# Design review: antibody Fv variants against an XRE family regulator

The target was an XRE family transcriptional regulator from Pseudomonadota.

Target sequence: MSLTAGQVRAARALLDWSQQKLSEESGVSLATIRRIESPRGPDRSTAPNKEAIRRSLENGGVLFLPKDGQGGAGVRLKK

Starting Fv, numbered sequentially along each chain: VH: QVQLVQSGAEVKKPGASVKVSCKAFGYTFTSKIIHWVRQAPGQGLEWVGWINPGIDATNYAQKFQGRVTMTRDTSISTAYMELSRLRSDDTAVYYCARLRAPLSRLDIWGQGTMVTVSS VL: DIQMTQSPSSVSASVGDRVTIACRASESIDDDLNWYQQRPGKAPQLLIYAASTLQSGVPSRFSGSGSGTDFTLTINSLQPEDFATYYCQQSGDVHFTFGGGTKLEIK

A model of the two together, with the target as the first chain:
């Protein structure tokens, strides 16, 4: 299961969430969210942190799209 | 005023289960994560896990995975921690504590619940 | 999980002394380090968060410093009410961990 910095930023934008709001929803510190959203940030982040972020954004209303033959990793609204 | 009020002391036998409650007052219960931390007599603080009561999401310390269940009842602003298959080394004071974000910290703690496991 | 090593495990000092307590994380946690004070028989209380920010109501004789892996709590001009056990706790991972604690005894 992968999570890219771009996916996190895009998911927040789709939900109109600040980094502060994501921190509140996920329990992940603001410093960690800022790092995860930086280049190569997810590579240096723990699995529990990434899972917490993914879960909060999914519950907020997004779907994460893996890289496949149709395109790169992405996000979309569930509805 | 913001506070967390926990259920009373429990005495259990090995192999039993215990369920500790933590009722929130003075803030929107579903807006903040609740952590559970325990402290064996004369020992330090040990993190058990947390629950996000707004989305019913949980995270447990690896040591407790498979034995702990955290739940909540949003209608009465109450979080619960249930620990099963109790052993004597589960004897501890169990605290609930509220997480403040974005600078993650445990700013409000319950008074603690003593759980004693003895034969 | 991120391991927290706290030292010393206990310290004796006199009123008016300066006391320092060290905390080391097994990997970088930026400034995601909190300090708690626990008086005997009481729940812990937040003293310092984000390595150096004092919680509201905490006396200015308490200070925190550090970032990355090495952190320090300092108490300047120790007072009798500072008799307690102090814990560091990392919040850089949602799986929180605490240091082993430092018991401060006042002579």
């Amino acid at each position: 299961m992968s999570l890219t910095a771009g996916q996190v930023r895009a998911a927040r934008a789709l939900l109109d969430w600040s980094q502060q709001k994501l921190s509140e929803e996920s329990g992940v510190s603001l410093a960690t969210i800022r790092r995860i959203e930086s280049p190569r940030g997810p590579d240096r982040s723990t699995a529990p942190n990434k899972e917490a972020i993914r879960r909060s954004l999914e519950n907020g209303g997004v779907l994460f799209l893996p890289k496949d033959g149709q395109g790169g990793a992405g996000v979309r609204l569930k509805k | 005023q913001v506070q967390l009020v926990q259920s009373g002391a429990e005495v259990k036998k090995p192999g039993a289960s215990v369920k500790v409650s933590c009722k929130a007052f003075g803030y929107t219960f579903t807006s903040k994560i609740i952590h559970w931390v325990r402290q064996a007599p004369g020992q330090g603080l040990e993190w058990v896990g947390w629950i996000n009561p707004g989305i019913d999401a949980t995270n447990y310390a690896q040591k407790f995975q498979g034995r702990v269940t955290m739940t909540r009842d949003t209608s009465i602003s109450t979080a619960y921690m249930e620990l099963s298959r109790l052993r004597s080394d589960d004897t501890a004071v169990y605290y609930c504590a509220r997480l403040r974000a974005p600078l993650s910290r445990l700013d409000i703690w319950g008074q603690g619940t003593m759980v004693t496991v003895s034969s | 999980d991120i391991q927290m090593t706290q030292s010393p495990s206990s310290v004796s000092a006199s009123v008016g002394d300066r006391v320092t307590i060290a905390c080391r994380a097994s990997e970088s946690i930026d400034d995601d380090l909190n300090w708690y004070q626990q008086r005997p028989g009481k729940a812990p209380q937040l003293l310092i968060y984000a390595a150096s920010t004092l919680q509201s109501g905490v006396p200015s004789r308490f200070s925190g410093s550090g970032s990355g892996t090495d952190f320090t709590l300092t108490i300047n001009s120790l007072q009798p009410e500072d008799f307690a056990t102090y814990y560091c706790q990392q919040s850089g991972d949602v799986h929180f961990t605490f240091g082993g604690g430092t018991k401060l005894e006042i002579k």

All complexes described here were modeled, and all binding outcomes are predictions rather than measurements.

## Round 1: heavy-chain Pro102Leu

Heavy-chain Pro102, in CDR-H3, rested against target Gln20 and Leu30 and formed a backbone-to-backbone hydrogen bond with Leu30. Following Pro102Leu, predicted affinity decreased relative to the starting sequence.

Leucine could not be placed reliably, so contacts did not explain the loss. Proline's ring may have held the loop in shape for the backbone pairing. The starting design remained the parent sequence.

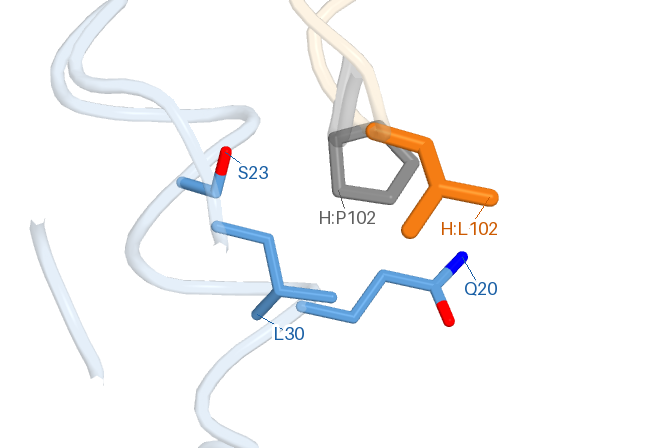
Heavy-chain Pro102Leu, with the old side chain in gray, the new one in orange, and target Gln20, Ser23 and Leu30 in blue. Throughout, dashed lines are the polar contacts of just the one model drawn; only those that persist from model to model count as bonds in the text.

## Round 2: heavy-chain Asn52Tyr

In CDR-H2, heavy-chain Asn52 hydrogen-bonded to the backbone of target Glu25. The Asn52Tyr variant was predicted to bind far less tightly than the parent sequence.

The modeling gave no dependable pose. A short amide can reach a nearby backbone where a tyrosine ring probably cannot fit. Asn52 was kept.

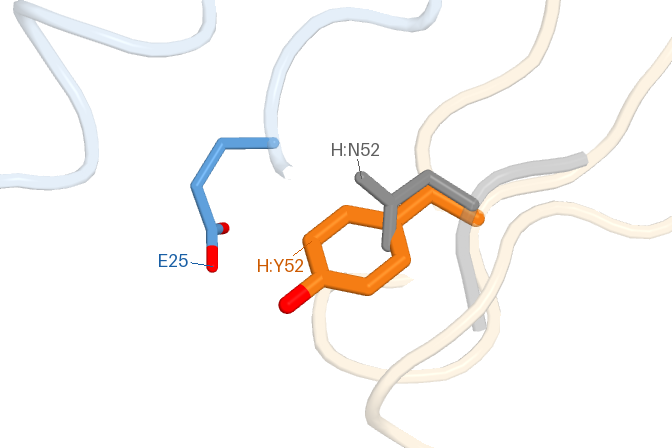
Heavy-chain Asn52Tyr, overlaid on the parent's pose beside target Glu25.

## Round 3: heavy-chain Ser104Glu

Heavy-chain Ser104, in CDR-H3, lay against target Ser29. The takeaway for Ser104Glu was that predicted binding deteriorated sharply.

Glutamate's position was uncertain. It may have been costly to bury a carboxylate against an uncharged target loop, and the mutation was dropped.

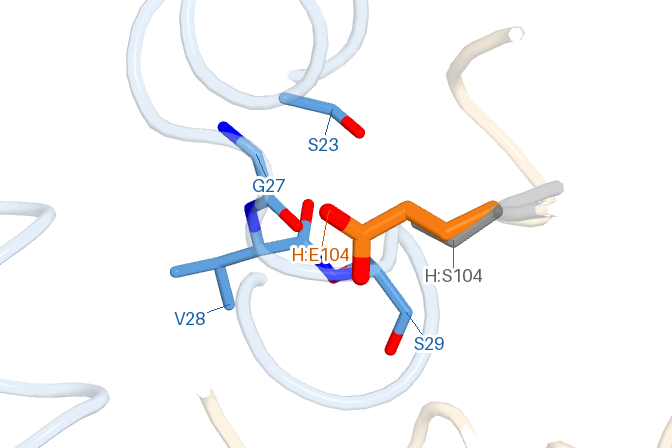
Heavy-chain Ser104Glu, overlaid on the parent's pose near target Ser23, Gly27, Val28 and Ser29.

## Round 4: light-chain Asp93Tyr

Light-chain Asp93, in CDR-L3, touched target Thr46 and hydrogen-bonded to it. Asp93Tyr made a much worse predicted binder than the parent sequence.

No trustworthy arrangement emerged, though an aromatic ring may have been too bulky beside this target loop. Asp93 stayed.

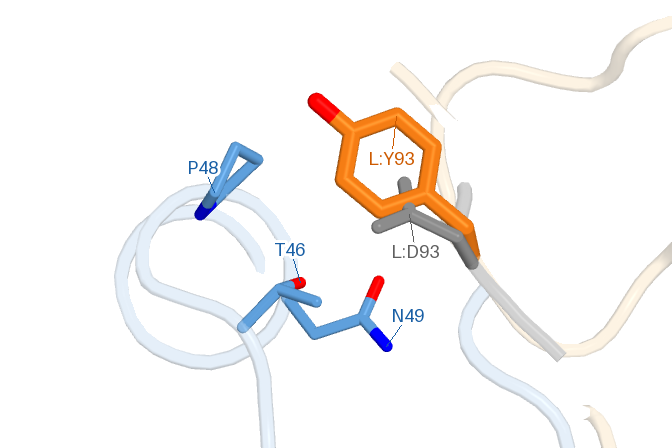
Light-chain Asp93Tyr with target Thr46, Pro48 and Asn49.

## Round 5: light-chain Asp30Tyr

In CDR-L1, light-chain Asp30 formed a salt bridge with target Arg35. The short version for Asp30Tyr: likely no change in predicted binding.

Tyrosine leaned on Arg35, while light-chain Asp32 picked up a salt bridge to the same arginine. These contacts may have offset the lost charge pair. The parent sequence was unchanged.

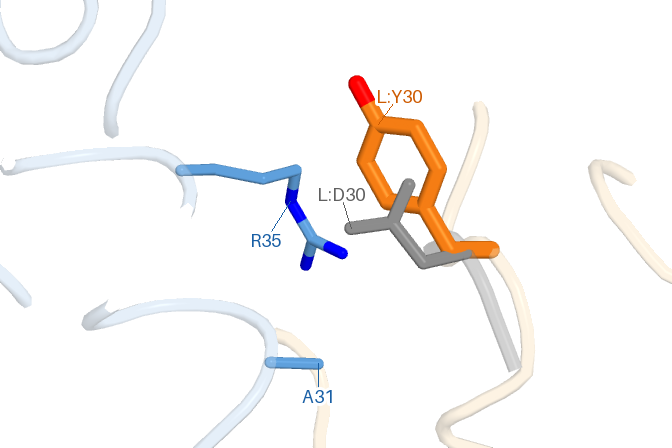
Light-chain Asp30Tyr with target Ala31 and Arg35.

## Round 6: light-chain Asp30Ile

The same light-chain aspartate, paired with target Arg35, was next changed to isoleucine. Following Asp30Ile, computed affinity stayed at about the level of the parent sequence.

Isoleucine made nonpolar contact with target Ala31 and Arg35. Together with round 5, this suggested that packing against this helix could substitute for the salt bridge without improving on it. Asp30 was retained.

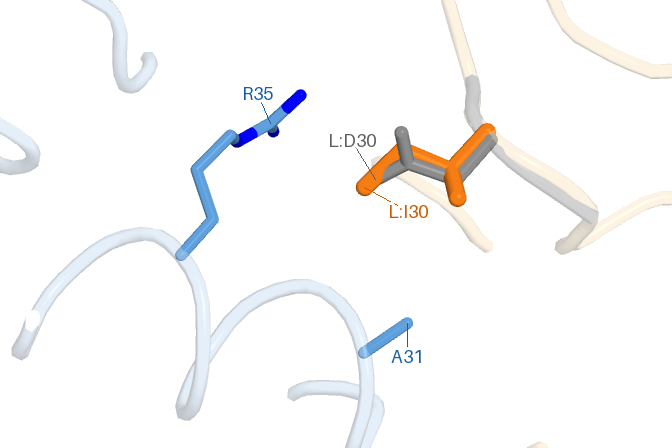
Light-chain Asp30Ile with target Ala31 and Arg35.

## Round 7: heavy-chain Gly54Lys

Heavy-chain Gly54, in CDR-H2, had no persistent contact with the target. The modeled complex with the Gly54Lys variant was tighter than that of the parent sequence.

Lysine lay along target Glu25 and formed a salt bridge with it. It also came near the like charge of target Lys21, and light-chain Val94 lost contact with target Ala52. The new charge pair apparently outweighed both costs, and Gly54Lys entered the parent sequence.

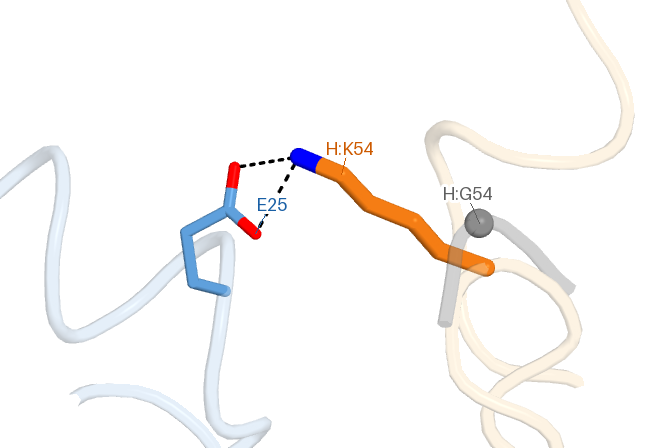
Heavy-chain Gly54Lys with target Glu25.

## Round 8: light-chain His95Ser

Light-chain His95, in CDR-L3, sat against target Pro48. The takeaway for His95Ser was that predicted binding improved over the parent sequence.

Serine only grazed Pro48, but the heavy-chain contacts shifted. Heavy-chain Ile55 reached target Arg55 and heavy-chain Ser104 hydrogen-bonded to the backbone of target Gly27, while heavy-chain Thr58 lost its backbone hydrogen bond to Arg55. Removing the ring may have let the Fv settle more favorably. His95Ser was carried forward.

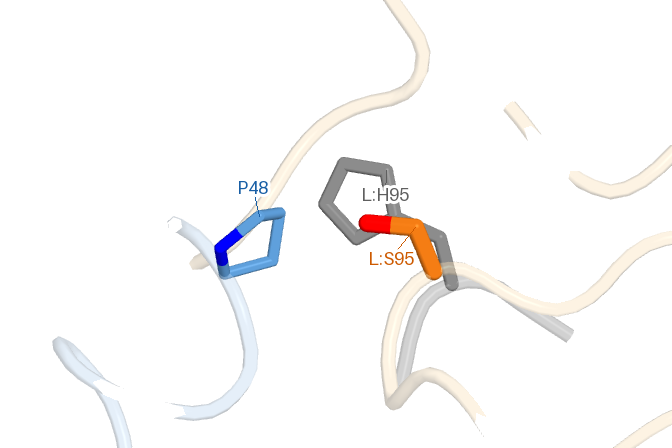
Light-chain His95Ser with target Pro48.

## Round 9: heavy-chain Ser104Tyr

Heavy-chain Ser104 now hydrogen-bonded to the backbone of target Gly27. Ser104Tyr gave a far worse binder than the parent sequence in the predictions.

With no reliable pose, the cause was unclear. A long, rigid aromatic side chain plausibly exceeded the space beside the target loop. The mutation was set aside.

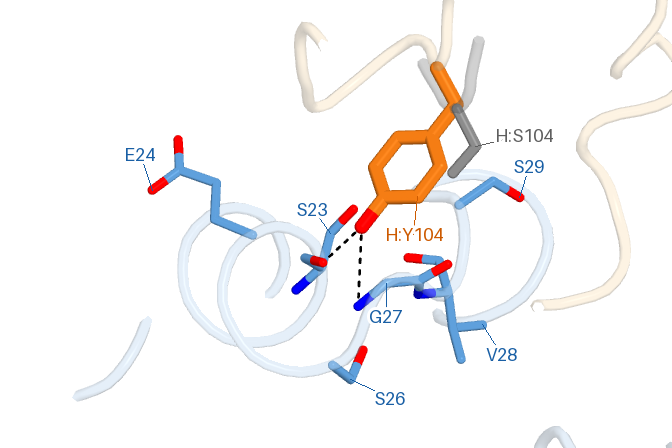
Heavy-chain Ser104Tyr with target Ser23, Glu24 and Ser26 through Ser29.

## Round 10: light-chain Asp93Trp

Light-chain Asp93 still held target Thr46 through packing and a hydrogen bond. In short, Asp93Trp was expected to bind much worse than the parent sequence.

Tryptophan touched Thr46 without the hydrogen bond, and light-chain Val94 gained packing against target Asn49. As with tyrosine in round 4, aromatic bulk seemed poorly suited to this position, and aspartate was kept.

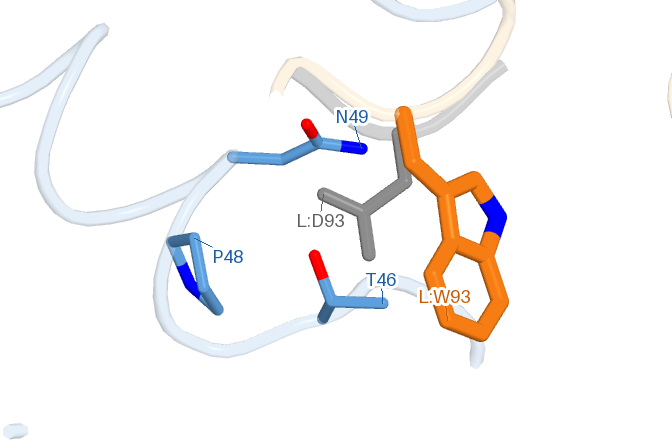
Light-chain Asp93Trp with target Thr46, Pro48 and Asn49.

## Round 11: heavy-chain Ser104Ile

This mutation removed the heavy-chain Ser104 hydroxyl that bonded to the backbone of target Gly27. Following Ser104Ile, predicted affinity increased relative to the parent sequence.

Isoleucine spread across target Gly27, Val28 and Ser29. Heavy-chain Thr58 regained its backbone hydrogen bond to target Arg55, while heavy-chain Leu99 lost contact with Gly27. A compact nonpolar side chain probably covered the loop well without glutamate's charge or tyrosine's bulk. Ser104Ile joined the parent sequence.

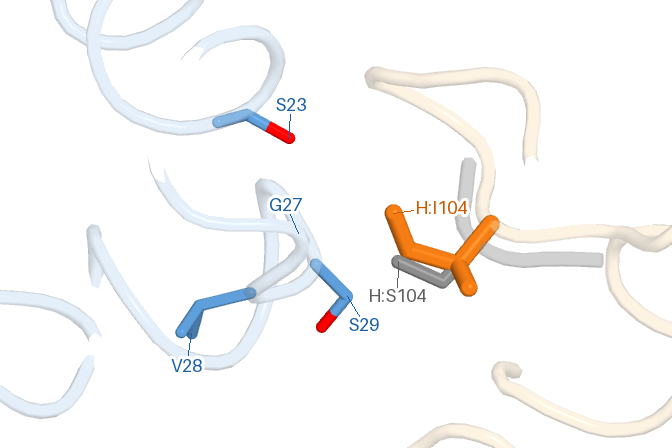
Heavy-chain Ser104Ile with target Ser23, Gly27, Val28 and Ser29.

## Round 12: light-chain Val94Asn

Light-chain Val94, in CDR-L3, nestled among target Val28, Pro48 and Ala52, and its backbone hydrogen-bonded to target Asn49. The Val94Asn variant was computed to bind far less tightly than the parent sequence.

Asparagine had no well-defined placement. Although close to valine in size, it would probably have shed water without finding good polar partners in this hydrophobic patch. Val94 remained.

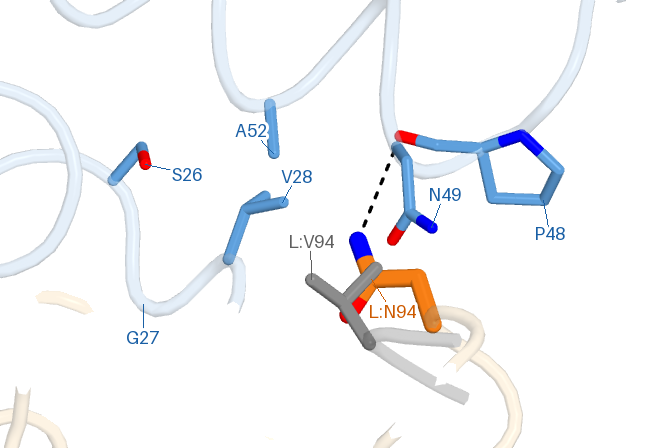
Light-chain Val94Asn with target residues including Val28, Pro48, Asn49 and Ala52.

## Round 13: light-chain Asp32Ile

Light-chain Asp32, in CDR-L1, hydrogen-bonded to target Ser29. The takeaway for Asp32Ile was a steep deterioration in predicted binding.

Isoleucine touched target Ser29 and Ala31, but its side chain could not accept a hydrogen bond. Light-chain Asp30 lost contact with Ala31, and heavy-chain Leu99 returned to target Gly27. The added packing apparently could not replace the polar interaction, so the parent sequence stood.

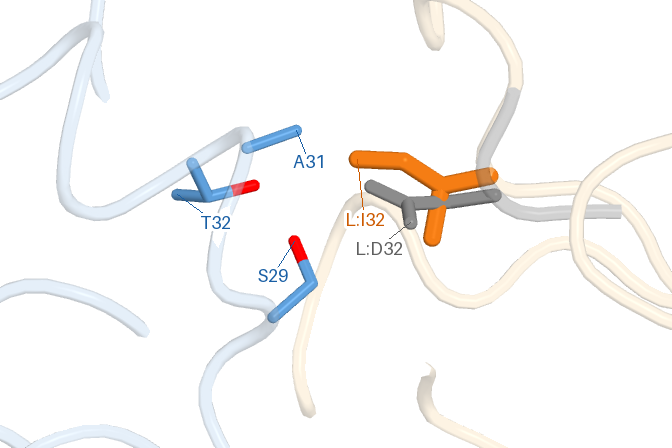
Light-chain Asp32Ile with target Ser29, Ala31 and Thr32.

## Round 14: heavy-chain Ala101Tyr

Heavy-chain Ala101, in CDR-H3, rested on Glu24 in a target helix. Ala101Tyr made a much poorer predicted binder than the parent sequence.

Tyrosine still touched Glu24, but heavy-chain Pro102 lost its backbone pairing with target Leu30. Heavy-chain Trp50 and Ile55 also came away from target Ala52 and Arg55, respectively. The ring may have wedged the heavy-chain loops off the target. Ala101 was kept.

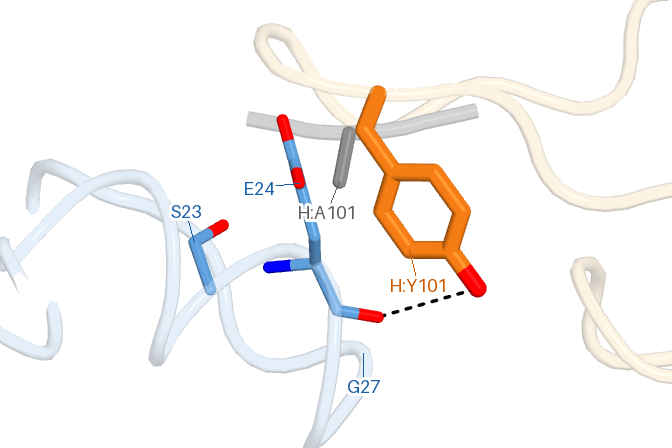
Heavy-chain Ala101Tyr with target Ser23, Glu24 and Gly27.

## Round 15: heavy-chain Ile104Leu

Heavy-chain Ile104 covered target Gly27, Val28 and Ser29. The short version for Ile104Leu: predicted binding was worse than for the parent sequence.

Leucine reached the same residues, but backbone hydrogen bonds were lost between heavy-chain Pro102 and target Leu30, and between light-chain Gly92 and target Asn49. Moving the side-chain branch outward by one carbon may have altered how the neighboring loops sat. Isoleucine stayed.

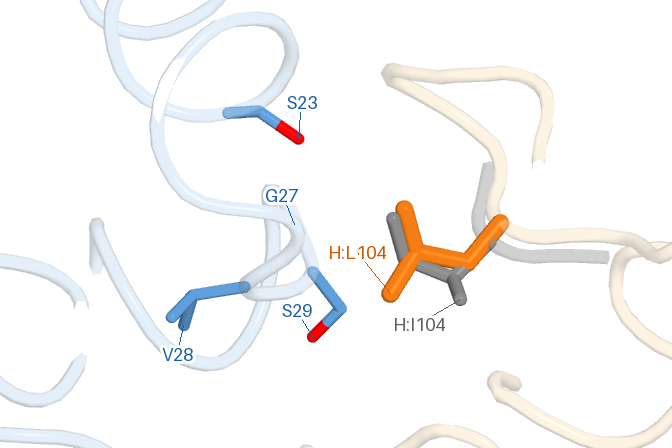
Heavy-chain Ile104Leu with target Ser23, Gly27, Val28 and Ser29.

## Round 16: light-chain Val94Tyr

Light-chain Val94 occupied the patch formed by target Val28, Pro48 and Ala52, with its backbone bonded to target Asn49. Following Val94Tyr, modeled affinity fell far below that of the parent sequence.

Tyrosine kept the backbone bond and lay against Pro48 and Asn49, but no longer met Val28 or Ala52. Light-chain Gly92 lost its bond to Asn49, and light-chain Asp93 lost its packing against target Thr46. New hydrogen bonds, from the light-chain Ser28 backbone to target Arg44 and from Asp93 to Asn49, did not compensate. The ring was probably too large for the patch, and valine was retained.

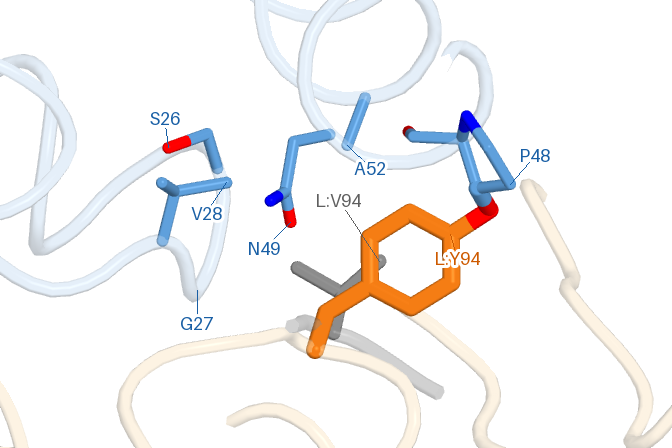
Light-chain Val94Tyr with target residues including Val28, Pro48, Asn49 and Ala52.

## Round 17: light-chain Asp93Gln

Light-chain Asp93, which touched and hydrogen-bonded to target Thr46, was changed to a neutral amide. The Asp93Gln variant was predicted to bind about as tightly as the parent sequence.

Glutamine stayed against Thr46 without the hydrogen bond, and heavy-chain Thr58 lost its backbone bond to target Arg55. Neither the charge nor the Thr46 bond therefore seemed essential, which pointed to bulk as the problem in rounds 4 and 10. The mutation was not adopted.

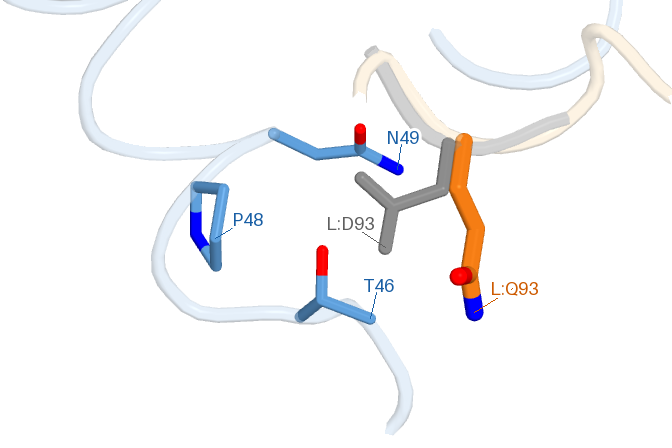
Light-chain Asp93Gln with target Thr46, Pro48 and Asn49.

## The best design and what the predictions favored

The best design combined heavy-chain Gly54Lys and Ser104Ile with light-chain His95Ser. It was predicted to bind far better than the start, and its interface was modeled with confidence.

Best sequence: VH: QVQLVQSGAEVKKPGASVKVSCKAFGYTFTSKIIHWVRQAPGQGLEWVGWINPKIDATNYAQKFQGRVTMTRDTSISTAYMELSRLRSDDTAVYYCARLRAPLIRLDIWGQGTMVTVSS VL: DIQMTQSPSSVSASVGDRVTIACRASESIDDDLNWYQQRPGKAPQLLIYAASTLQSGVPSRFSGSGSGTDFTLTINSLQPEDFATYYCQQSGDVSFTFGGGTKLEIK

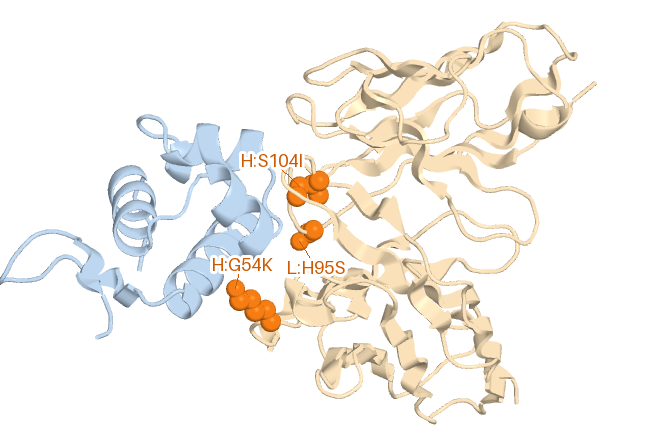
The whole final complex, with the target in pale blue, the Fv in pale orange and the side chains that differ from the start as orange spheres.

The predictions favored compact, beta-branched nonpolar side chains around the target's Gly27 to Ser29 loop: heavy-chain Ile104 along the loop, and light-chain Val94 between target Val28, Pro48 and Ala52. Nearby, they favored small heavy-chain Ala101 and rigid heavy-chain Pro102, with the backbone bond to target Leu30 intact.

Short polar side chains were preferred at heavy-chain Asn52, facing the target Glu25 backbone, and at light-chain Asp32, facing target Ser29. So were lysine at heavy-chain position 54, paired with Glu25, and a small serine at light-chain position 95. Light-chain position 30 tolerated tyrosine or isoleucine, and light-chain position 93 tolerated glutamine.

The main thing to avoid was aromatic bulk at heavy-chain positions 52, 101 and 104 and light-chain positions 93 and 94. The predictions also disfavored glutamate at heavy-chain 104, a polar amide at light-chain 94, and trading the light-chain Asp32 hydrogen bond for nonpolar contact.